# Side-chain replacements in a minibinder against a YacL family protein

The target is a YacL family protein from Thalassotalea: MEYQFSHDTTSGNFRAKFNTEHQVFGQWLETEIGSNQANLSKVLKMLDGVAHTHQQDIKYVGHQYTLVLSNEDAIIALNASLEGEEMSENLAEQALEFDETESAMCGIDDFHQLMLAWANFLTK

The starting minibinder is: SRRARQLAIYERMIEILRELEERYRNAKDEEERAELEKMIARVKRKIRIFVKLMAFFLRQEANQ

The predicted pose of the binder on its target:
């Protein structure tokens, strides 16, 4: 998983650009976390919780995306793609287009490093 | 049912993967082979993500 952060001074927004297969992480990070310290801290606390407990998988449900954490993986998926019946017609298109905009996964350690890197970036 | 729909989704992804693997075995040059390798890797990632998400939601239901 490769990424670059930037500050768009025209819009004032913070940007996260990822390799093709992890584009969803950038969209999630920009839209659900951004520079919001409360949301950032909540995710970091979830990561600590996963590392220190044998609790069940934890989720963070945002406006458009859901983050799912386990002891091995971090998964981000578009909320619309998680709804069963609304997805039936779009499923064949998704499978045929091989679109990376609906979900992505990385190792839990890579995700932890991403969140620390984002936090550090926001302080600069 | 939701589980029947999820199984149909999975079976379709497997079917697409097998079609791509057949094309890979019959690729005529390295450019076509390289493109098919990328497509196969993408479909395999989608299948892995799908399976992990379904396992997660099944565990959530079982713990209620």
């Amino acid at each position: 998983m490769e990424y670059q952060f930037s500050h768009d001074t025209t819009s004032g927004n913070f940007r996260a650009k990822f390799n093709t297969e992890h584009q969803v992480f950038g969209q999630w990070l920009e839209t659900e976390i951004g520079s919001n310290q409360a949301n950032l801290s909540k995710v970091l606390k979830m990561l600590d919780g996963v590392a220190h407990t044998h609790q069940q998988d934890i989720k963070y449900v945002g406006h458009q995306y859901t983050l799912v954490l386990s002891n091995e993986d971090a998964i981000i998926a578009l909320n619309a793609s998680l709804e069963g019946e609304e997805m039936s017609e779009n499923l064949a298109e998704q499978a045929l287009e091989f679109d990376e905009t609906e979900s992505a996964m990385c190792g839990i350690d890579d995700f932890h490093q991403l969140m620390l890197a984002w936090a550090n970036f926001l302080t600069k | 049912s939701r589980r029947a729909r999820q199984l149909a989704i999975y079976e379709r992804m497997i079917e697409i993967l097998r079609e791509l693997e057949e094309r890979y075995r019959n690729a005529k040059d390295e450019e076509e082979r390289a493109e098919l390798e990328k497509m196969i890797a993408r479909v395999k990632r989608k299948i892995r993500i799908f399976v992990k998400l379904m396992a997660f939601f099944l565990r959530q239901e079982a713990n209620q």

Every structure and binding outcome here is computed, and none has been measured.

## 1. His45, Phe53 and Tyr56

The first mutant puts histidine in place of Arg45, phenylalanine in place of Leu53 and tyrosine in place of Phe56, all on the binder's second helix. Arg45 touches target Glu21 and forms a salt bridge with Glu100. Leu53 rests on target Ile75 and Leu82, and Phe56 on target Asp57, Lys59 and Val68.

Relative to the starting design, our baseline, predicted binding deteriorates sharply. No reliable pose emerges. Losing the salt bridge and crowding the nonpolar contacts could both contribute.

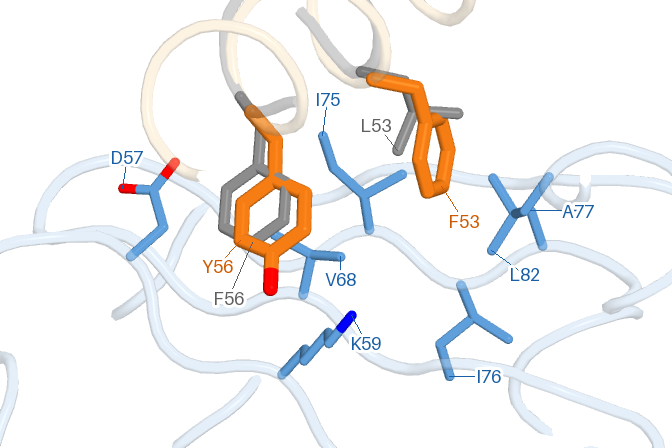
Phenylalanine in place of Leu53 and tyrosine in place of Phe56 near target Lys59, Val68 and Ile75, with old side chains gray, new ones orange and target residues blue. These views use one predicted model apiece and draw its polar contacts as dashes; the discussion ignores those that don't recur across predictions.

## 2. Glu39, Glu48 and Trp57

Glutamate goes in place of both Met39 and Arg48, and tryptophan in place of Phe57. The old residues touch target Phe98, Met105 and Leu82, respectively.

The predicted consequence is that binding worsens. Glu48 and Trp57 keep those partners, but Glu39 has none, the pose shifts, and binder Arg5, Ile16 and Arg42 lose packing. Added negative charge may suit this acidic target poorly.

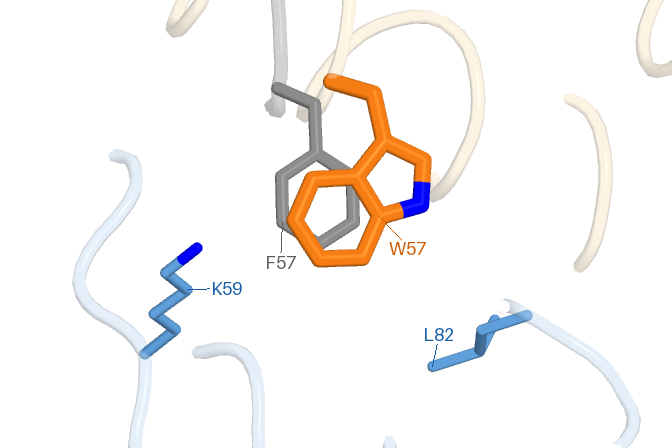
Tryptophan in place of Phe57, beside target Lys59 and Leu82.

## 3. Tyr56

Now tyrosine in place of Phe56 is tested alone, where the ring meets target Asp57, Lys59 and Val68.

Computed against the baseline, the outcome is negative for binding. Tyr56 loses Lys59. Binder Ile9 gains target Met87, but binder Leu20, Met39 and Arg42 all leave target Phe98. Accommodating the hydroxyl may disturb the fit some distance away.

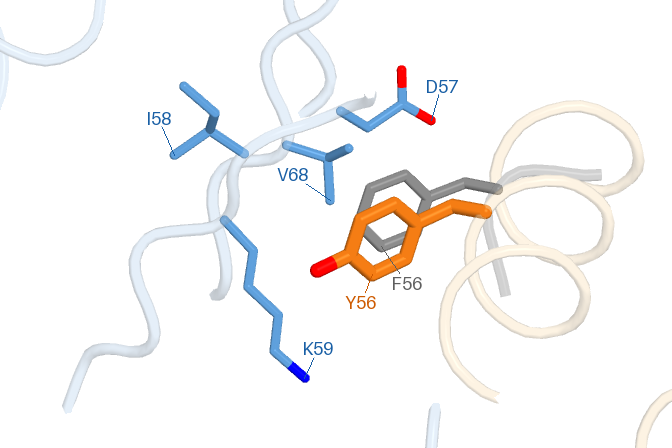
Tyrosine in place of Phe56, beside target Asp57, Lys59 and Val68.

## 4. Tyr42, Tyr56 and Tyr59

Tyrosine goes in place of Arg42, Phe56 and Arg59. Arg42 lies against target Phe98, Phe56 covers the patch around target Val68, and Arg59 pairs with target Asp57.

Relative to the baseline, modelled binding deteriorates greatly, and the binder cannot be placed with confidence. Tyrosine cannot make Arg59's salt bridge, which probably adds to the cost of Tyr56.

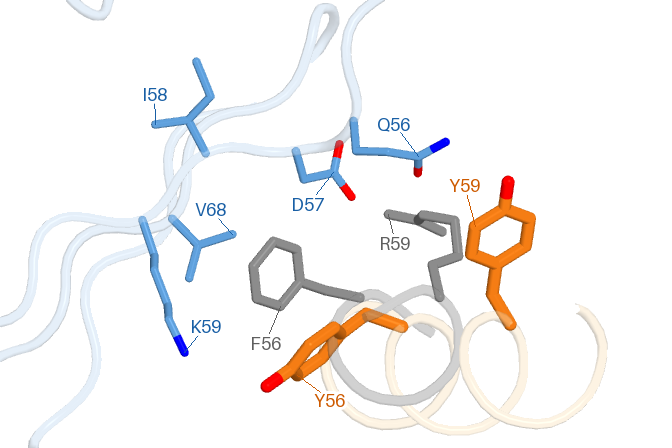
Tyrosine in place of Phe56 and Arg59, laid onto the earlier design's pose near target Asp57, Lys59 and Val68.

## 5. Gln46 and Ile56

This mutant has glutamine in place of Lys46, which hydrogen-bonds to the backbone of target Asp99, and isoleucine in place of Phe56, which contacts target Asp57, Lys59 and Val68.

For this pair, binding is predicted to worsen. The pose is too uncertain to show which replacement is responsible.

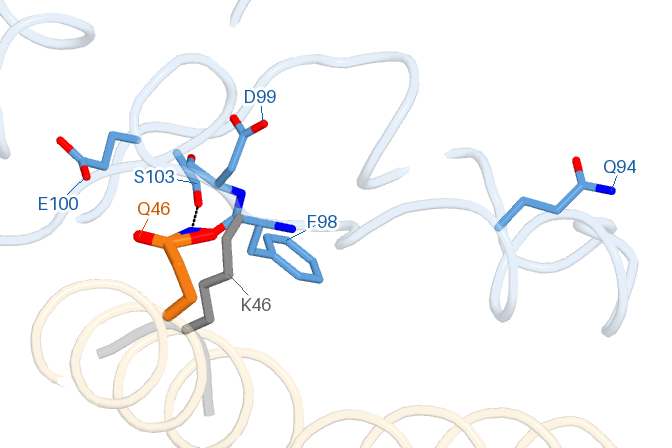
Glutamine in place of Lys46, near target Asp99, Glu100 and Ser103.

## 6. His5 and His45

Histidine goes in place of Arg5, which touches target Glu85 from the first helix, and in place of Arg45, the partner of target Glu21 and Glu100.

The computed outcome against the baseline is negative for binding. His5 stays on Glu85 and adds a hydrogen bond to its backbone, but His45 only grazes target Met105, and binder Leu20 leaves target Phe98. Histidine is short and mostly neutral, so the lost Glu100 salt bridge is a plausible cause.

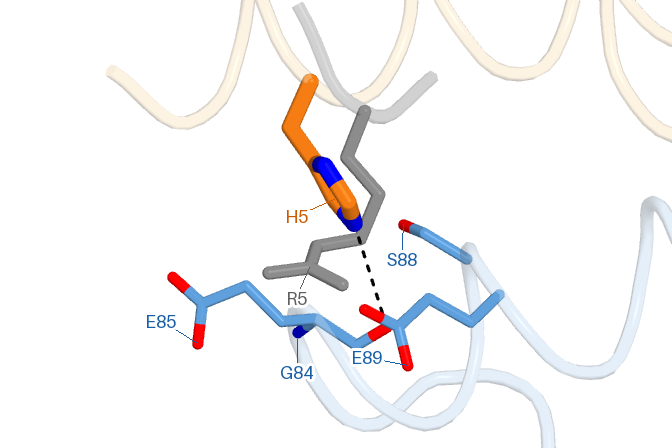
Histidine in place of Arg5, near target Glu85, Ser88 and Glu89.

## 7. Lys39 and Gln46

Lysine in place of Met39 accompanies glutamine in place of Lys46. Met39 rests on target Phe98, and Lys46 bonds to the backbone of target Asp99.

Relative to the baseline, predicted binding improves, and both replacements are carried forward. Lys39 only brushes Phe98, while Gln46 settles against target Ala95 and hydrogen-bonds to Ser103. An amide, able to donate and accept hydrogen bonds, may fit here better, though neither replacement is tested alone.

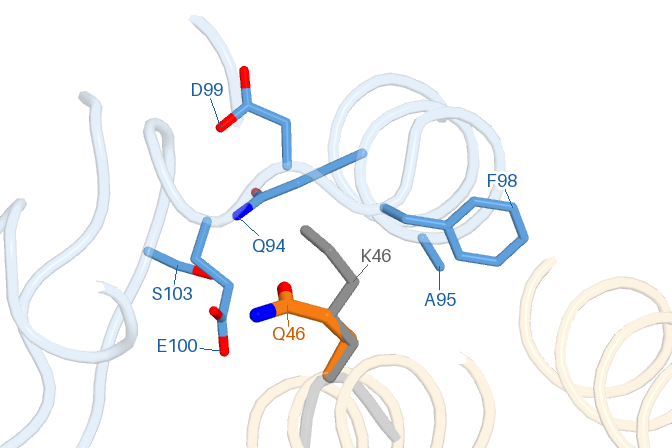
Glutamine in place of Lys46, near target Ala95, Asp99 and Ser103.

## 8. Trp57

Tryptophan goes in place of Phe57, which in the new baseline touches target Leu82 and Met87.

The expected consequence is weaker binding. Trp57 keeps only Leu82, and the binder shifts. Its Gln46 gains target Phe98, but its Leu20 loses that ring and its Ile9 loses target Ser88 and Ala92. The bulky indole may lever the first helix away.

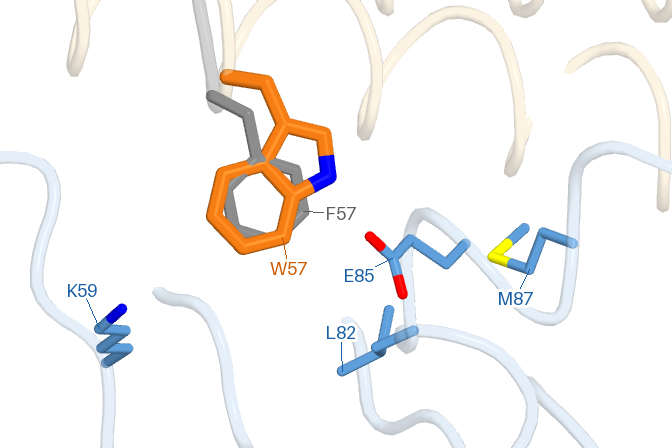
Tryptophan in place of Phe57, beside target Leu82 and Met87.

## 9. Glu45, Val49 and Thr52

Here glutamate stands in place of Arg45, valine in place of Ile49 and threonine in place of Lys52. Arg45 pairs with target Glu100, and Ile49 covers the target strand from Ser103 to Met105. Lys52 pairs with target Asp73 while lying across Ile75 and Met105.

Computed against the baseline, the outcome is strongly negative for binding, with no dependable pose. Likely reasons are an acid facing Glu100, a lost bridge to Asp73 and shorter side chains covering less surface.

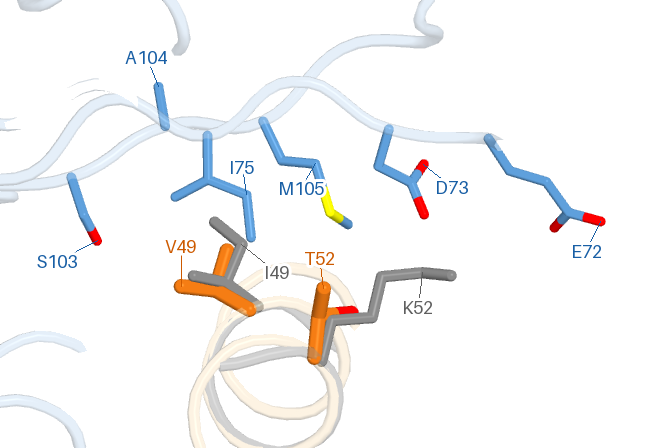
Threonine in place of Lys52 and valine in place of Ile49, near target Asp73, Ile75 and Met105.

## 10. Leu56

Leucine goes in place of Phe56, the ring lying on target Asp57, Lys59 and Val68.

Relative to the baseline, predicted binding deteriorates sharply. Leu56 keeps Asp57 and Val68 but misses Lys59, and binder Lys52 loses target Met105. Being hydrophobic seems insufficient where a broad, flat ring can span the site.

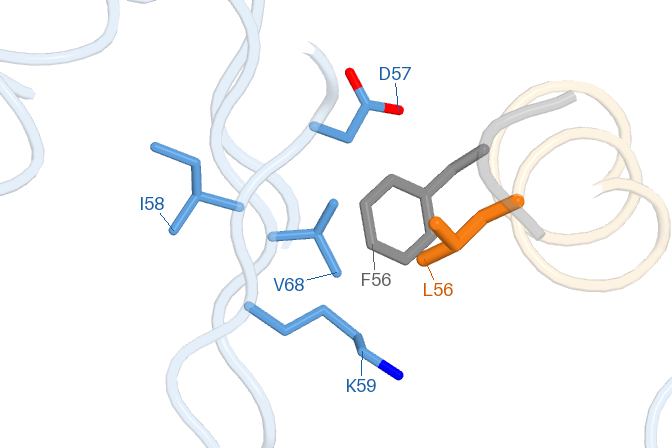
Leucine in place of Phe56, beside target Asp57, Lys59 and Val68.

## 11. Phe53

Phenylalanine goes in place of Leu53, which now nestles against target Ile75 and Leu91.

For this replacement, modelled binding worsens greatly. No trustworthy pose remains, but a rigid ring may simply be too large for the space that leucine fills.

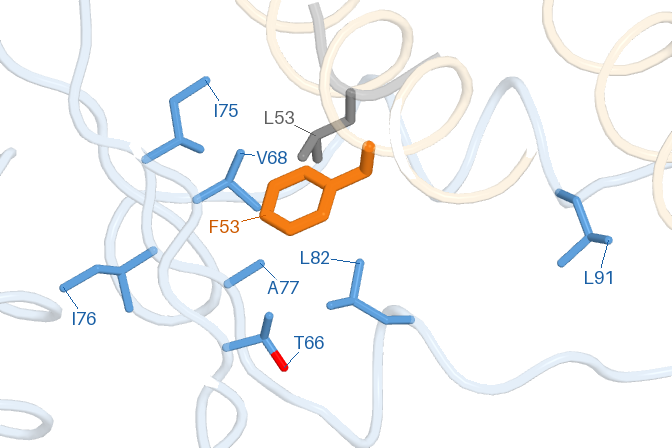
Phenylalanine in place of Leu53, among target Val68, Ile75 and Leu91.

## 12. Ile56

Isoleucine in place of Phe56 now appears alone, at the contact with target Asp57, Lys59 and Val68.

The computed outcome is strongly negative for binding. Ile56 misses Lys59 and the binder moves. Its Gln46 gains target Phe98, but its Leu20 and Val43 lose that ring, and its Ile9 leaves target Ala92. Isoleucine probably lacks the necessary reach.

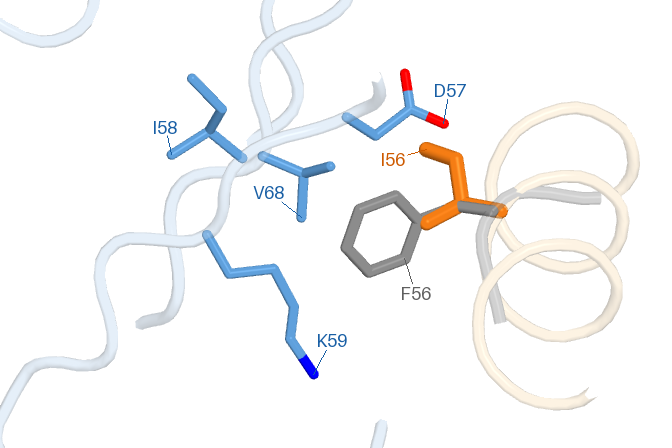
Isoleucine in place of Phe56, beside target Asp57, Lys59 and Val68.

## 13. Ala42

Alanine goes in place of Arg42, which leans on target Phe98 and Glu100 and hydrogen-bonds to the Phe98 backbone.

Relative to the baseline, predicted binding improves, so Ala42 is kept. It only skims those loop residues, while binder Phe56 gains target Ile58 and binder Ile9 loses target Ala92. The contacts do not readily explain the gain. Alanine may stabilize the helix or leave the loop more room.

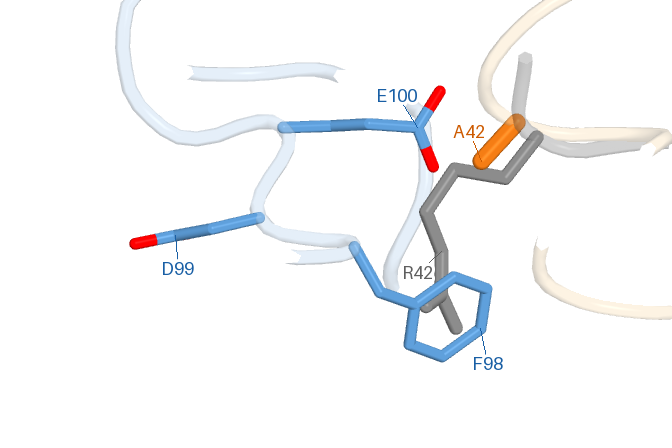
Alanine in place of Arg42, beside target Phe98, Asp99 and Glu100.

## 14. Phe23, Tyr57 and Glu60

This mutant has phenylalanine in place of Arg23, tyrosine in place of Phe57 and glutamate in place of Gln60. Arg23, on the first helix, has no lasting target contact. Phe57 touches target Leu82 and Met87, and Gln60 just reaches target Asp57 and Lys59.

The predicted consequence is that binding improves, and all three join the baseline. Phe23 still has no steady partner, Tyr57 keeps only Met87, and Glu60 lies against Lys59 in a salt bridge. That charge pair is an attractive explanation, but its share is not isolated.

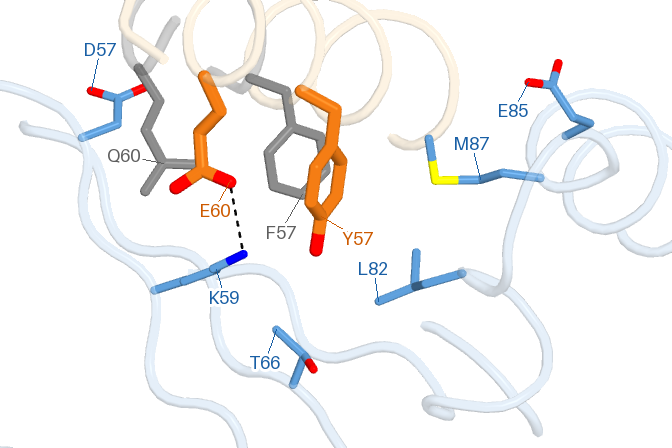
Tyrosine in place of Phe57 and glutamate in place of Gln60, near target Lys59, Leu82 and Met87.

## 15. Ile56

Isoleucine goes in place of Phe56 on the updated baseline, where the ring touches target Asp57, Ile58, Lys59 and Val68.

Computed against this baseline, the outcome is negative for binding. Ile56 retains only Asp57 and Val68. Binder Arg5 gains target Glu89, but binder Leu53 loses Val68, suggesting that the ring also helps seat its neighbour.

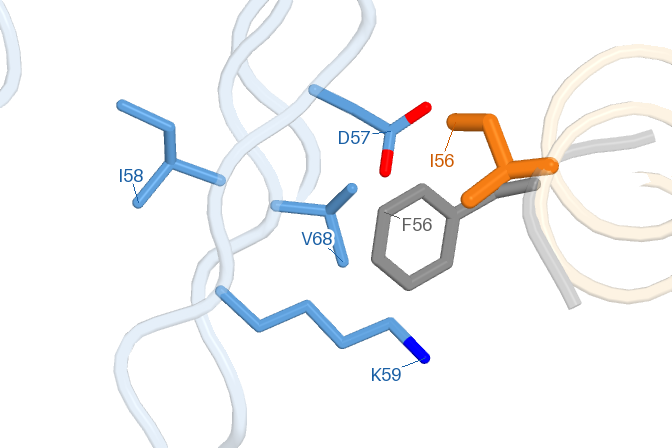
Isoleucine in place of Phe56, near target Asp57, Ile58, Lys59 and Val68.

## 16. Phe53, Asp56 and Met60

Phenylalanine stands in place of Leu53, aspartate in place of Phe56 and methionine in place of Glu60. Leu53 meets target Val68, Ile75 and Leu91, Phe56 spans target Asp57 to Lys59 and Val68, and Glu60 pairs with that lysine.

Relative to the baseline, predicted binding deteriorates severely, and the pose is unresolved. Crowding at position 53, repulsion from target Asp57 and a lost salt bridge may all contribute.

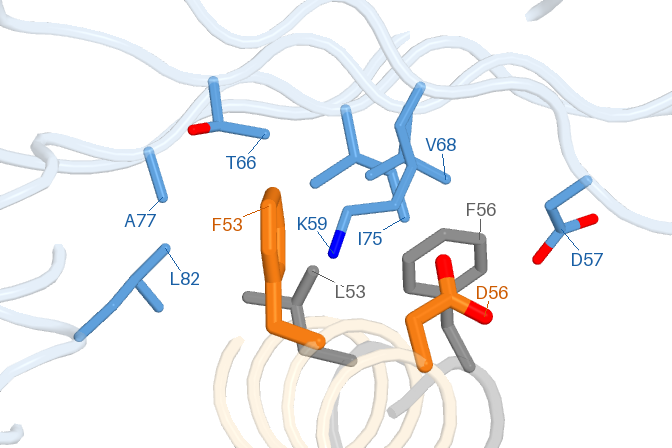
Phenylalanine in place of Leu53 and aspartate in place of Phe56, near target Asp57, Val68 and Ile75.

## 17. Asn53

Asparagine goes in place of Leu53, which sits among target Val68, Ile75 and Leu91.

Here binding is expected to worsen greatly, and no convincing pose is found. Asparagine is close to leucine in size, so the likely cost is burying a polar amide among side chains that cannot hydrogen-bond to it.

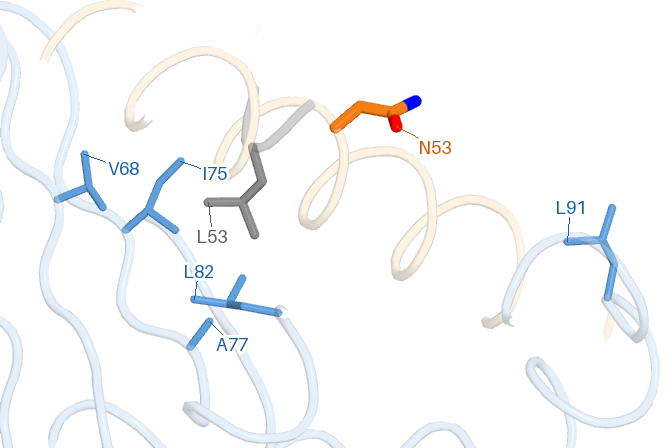
Asparagine in place of Leu53, among target Val68, Ile75 and Leu91.

## 18. Gln2 and Ile56

Glutamine in place of Arg2 accompanies isoleucine in place of Phe56. Arg2 forms a salt bridge from the first helix to target Glu85, and Phe56 covers target Asp57 to Lys59 and Val68.

The computed outcome against the baseline is negative for binding. Gln2 has no stable partner, and Ile56 keeps only Asp57. Target Lys59 now rests against binder Tyr57 instead of Glu60, and binder Leu53 loses target Val68. Ile56 is unfavorable alone, so the cost of Gln2 remains unclear.

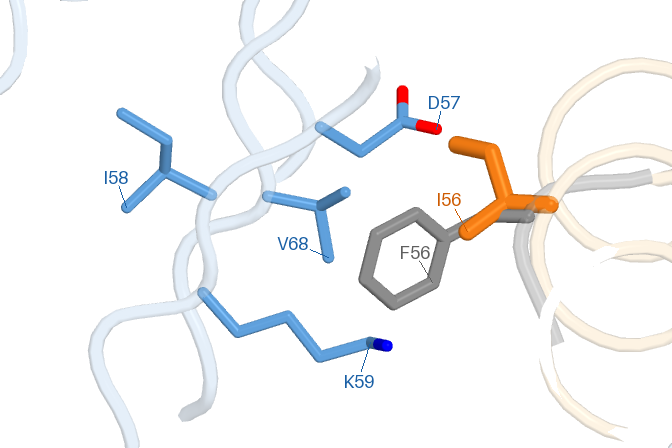
Isoleucine in place of Phe56, beside target Asp57, Ile58, Lys59 and Val68.

## The resulting design

The best design is mutant 14, predicted to bind far better than the start. It carries Phe23, Lys39, Ala42, Gln46, Tyr57 and Glu60, and its interface is modelled with confidence.

Its sequence is: SRRARQLAIYERMIEILRELEEFYRNAKDEEERAELEKKIAAVKRQIRIFVKLMAFYLREEANQ

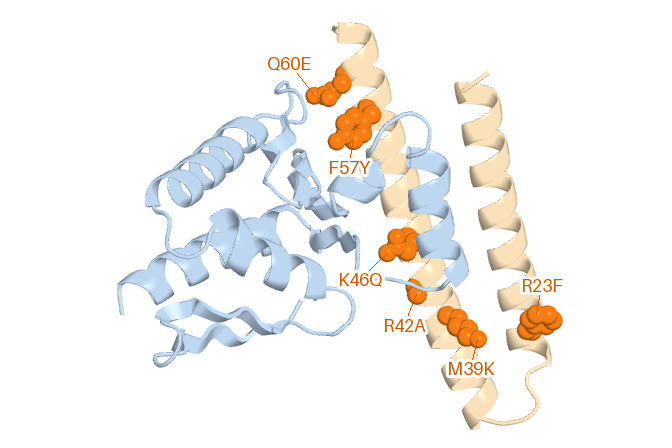
The final complex, with the target pale blue, the binder pale orange and side chains that differ from the start as orange spheres.

## What this target wants from a binder

The predictions favor a closely fitted nonpolar centre on the binder's second helix. Position 53 suits leucine, against target Val68, Ile75 and Leu91, and both a larger ring and a polar amide fare much worse. Position 56 suits phenylalanine, spread over target Asp57 to Lys59 and Val68. Tyrosine, leucine and isoleucine there each lose Lys59.

Around that centre, the favored design matches charges. Binder Arg45 pairs with target Glu100, Lys52 with target Glu72 and Asp73, Arg59 with target Asp57, and Glu60 with target Lys59. On the first helix, Arg2 and Arg5 meet target Glu85 and Glu89. None of these pairs is tested alone.

Beside the target's Phe98 loop, the predictions favor a small alanine at binder position 42 and, together with Lys39, a hydrogen-bonding glutamine at 46. Nonpolar contacts extend the interface, with binder Leu20 and Val43 on target Phe98, and binder Ile49 on target Ser103 to Met105.

The predictions argue against changing the shape or polarity of binder Leu53 and Phe56, against tryptophan at position 57 and, more tentatively, against removing the basic side chains that pair with the target's acids.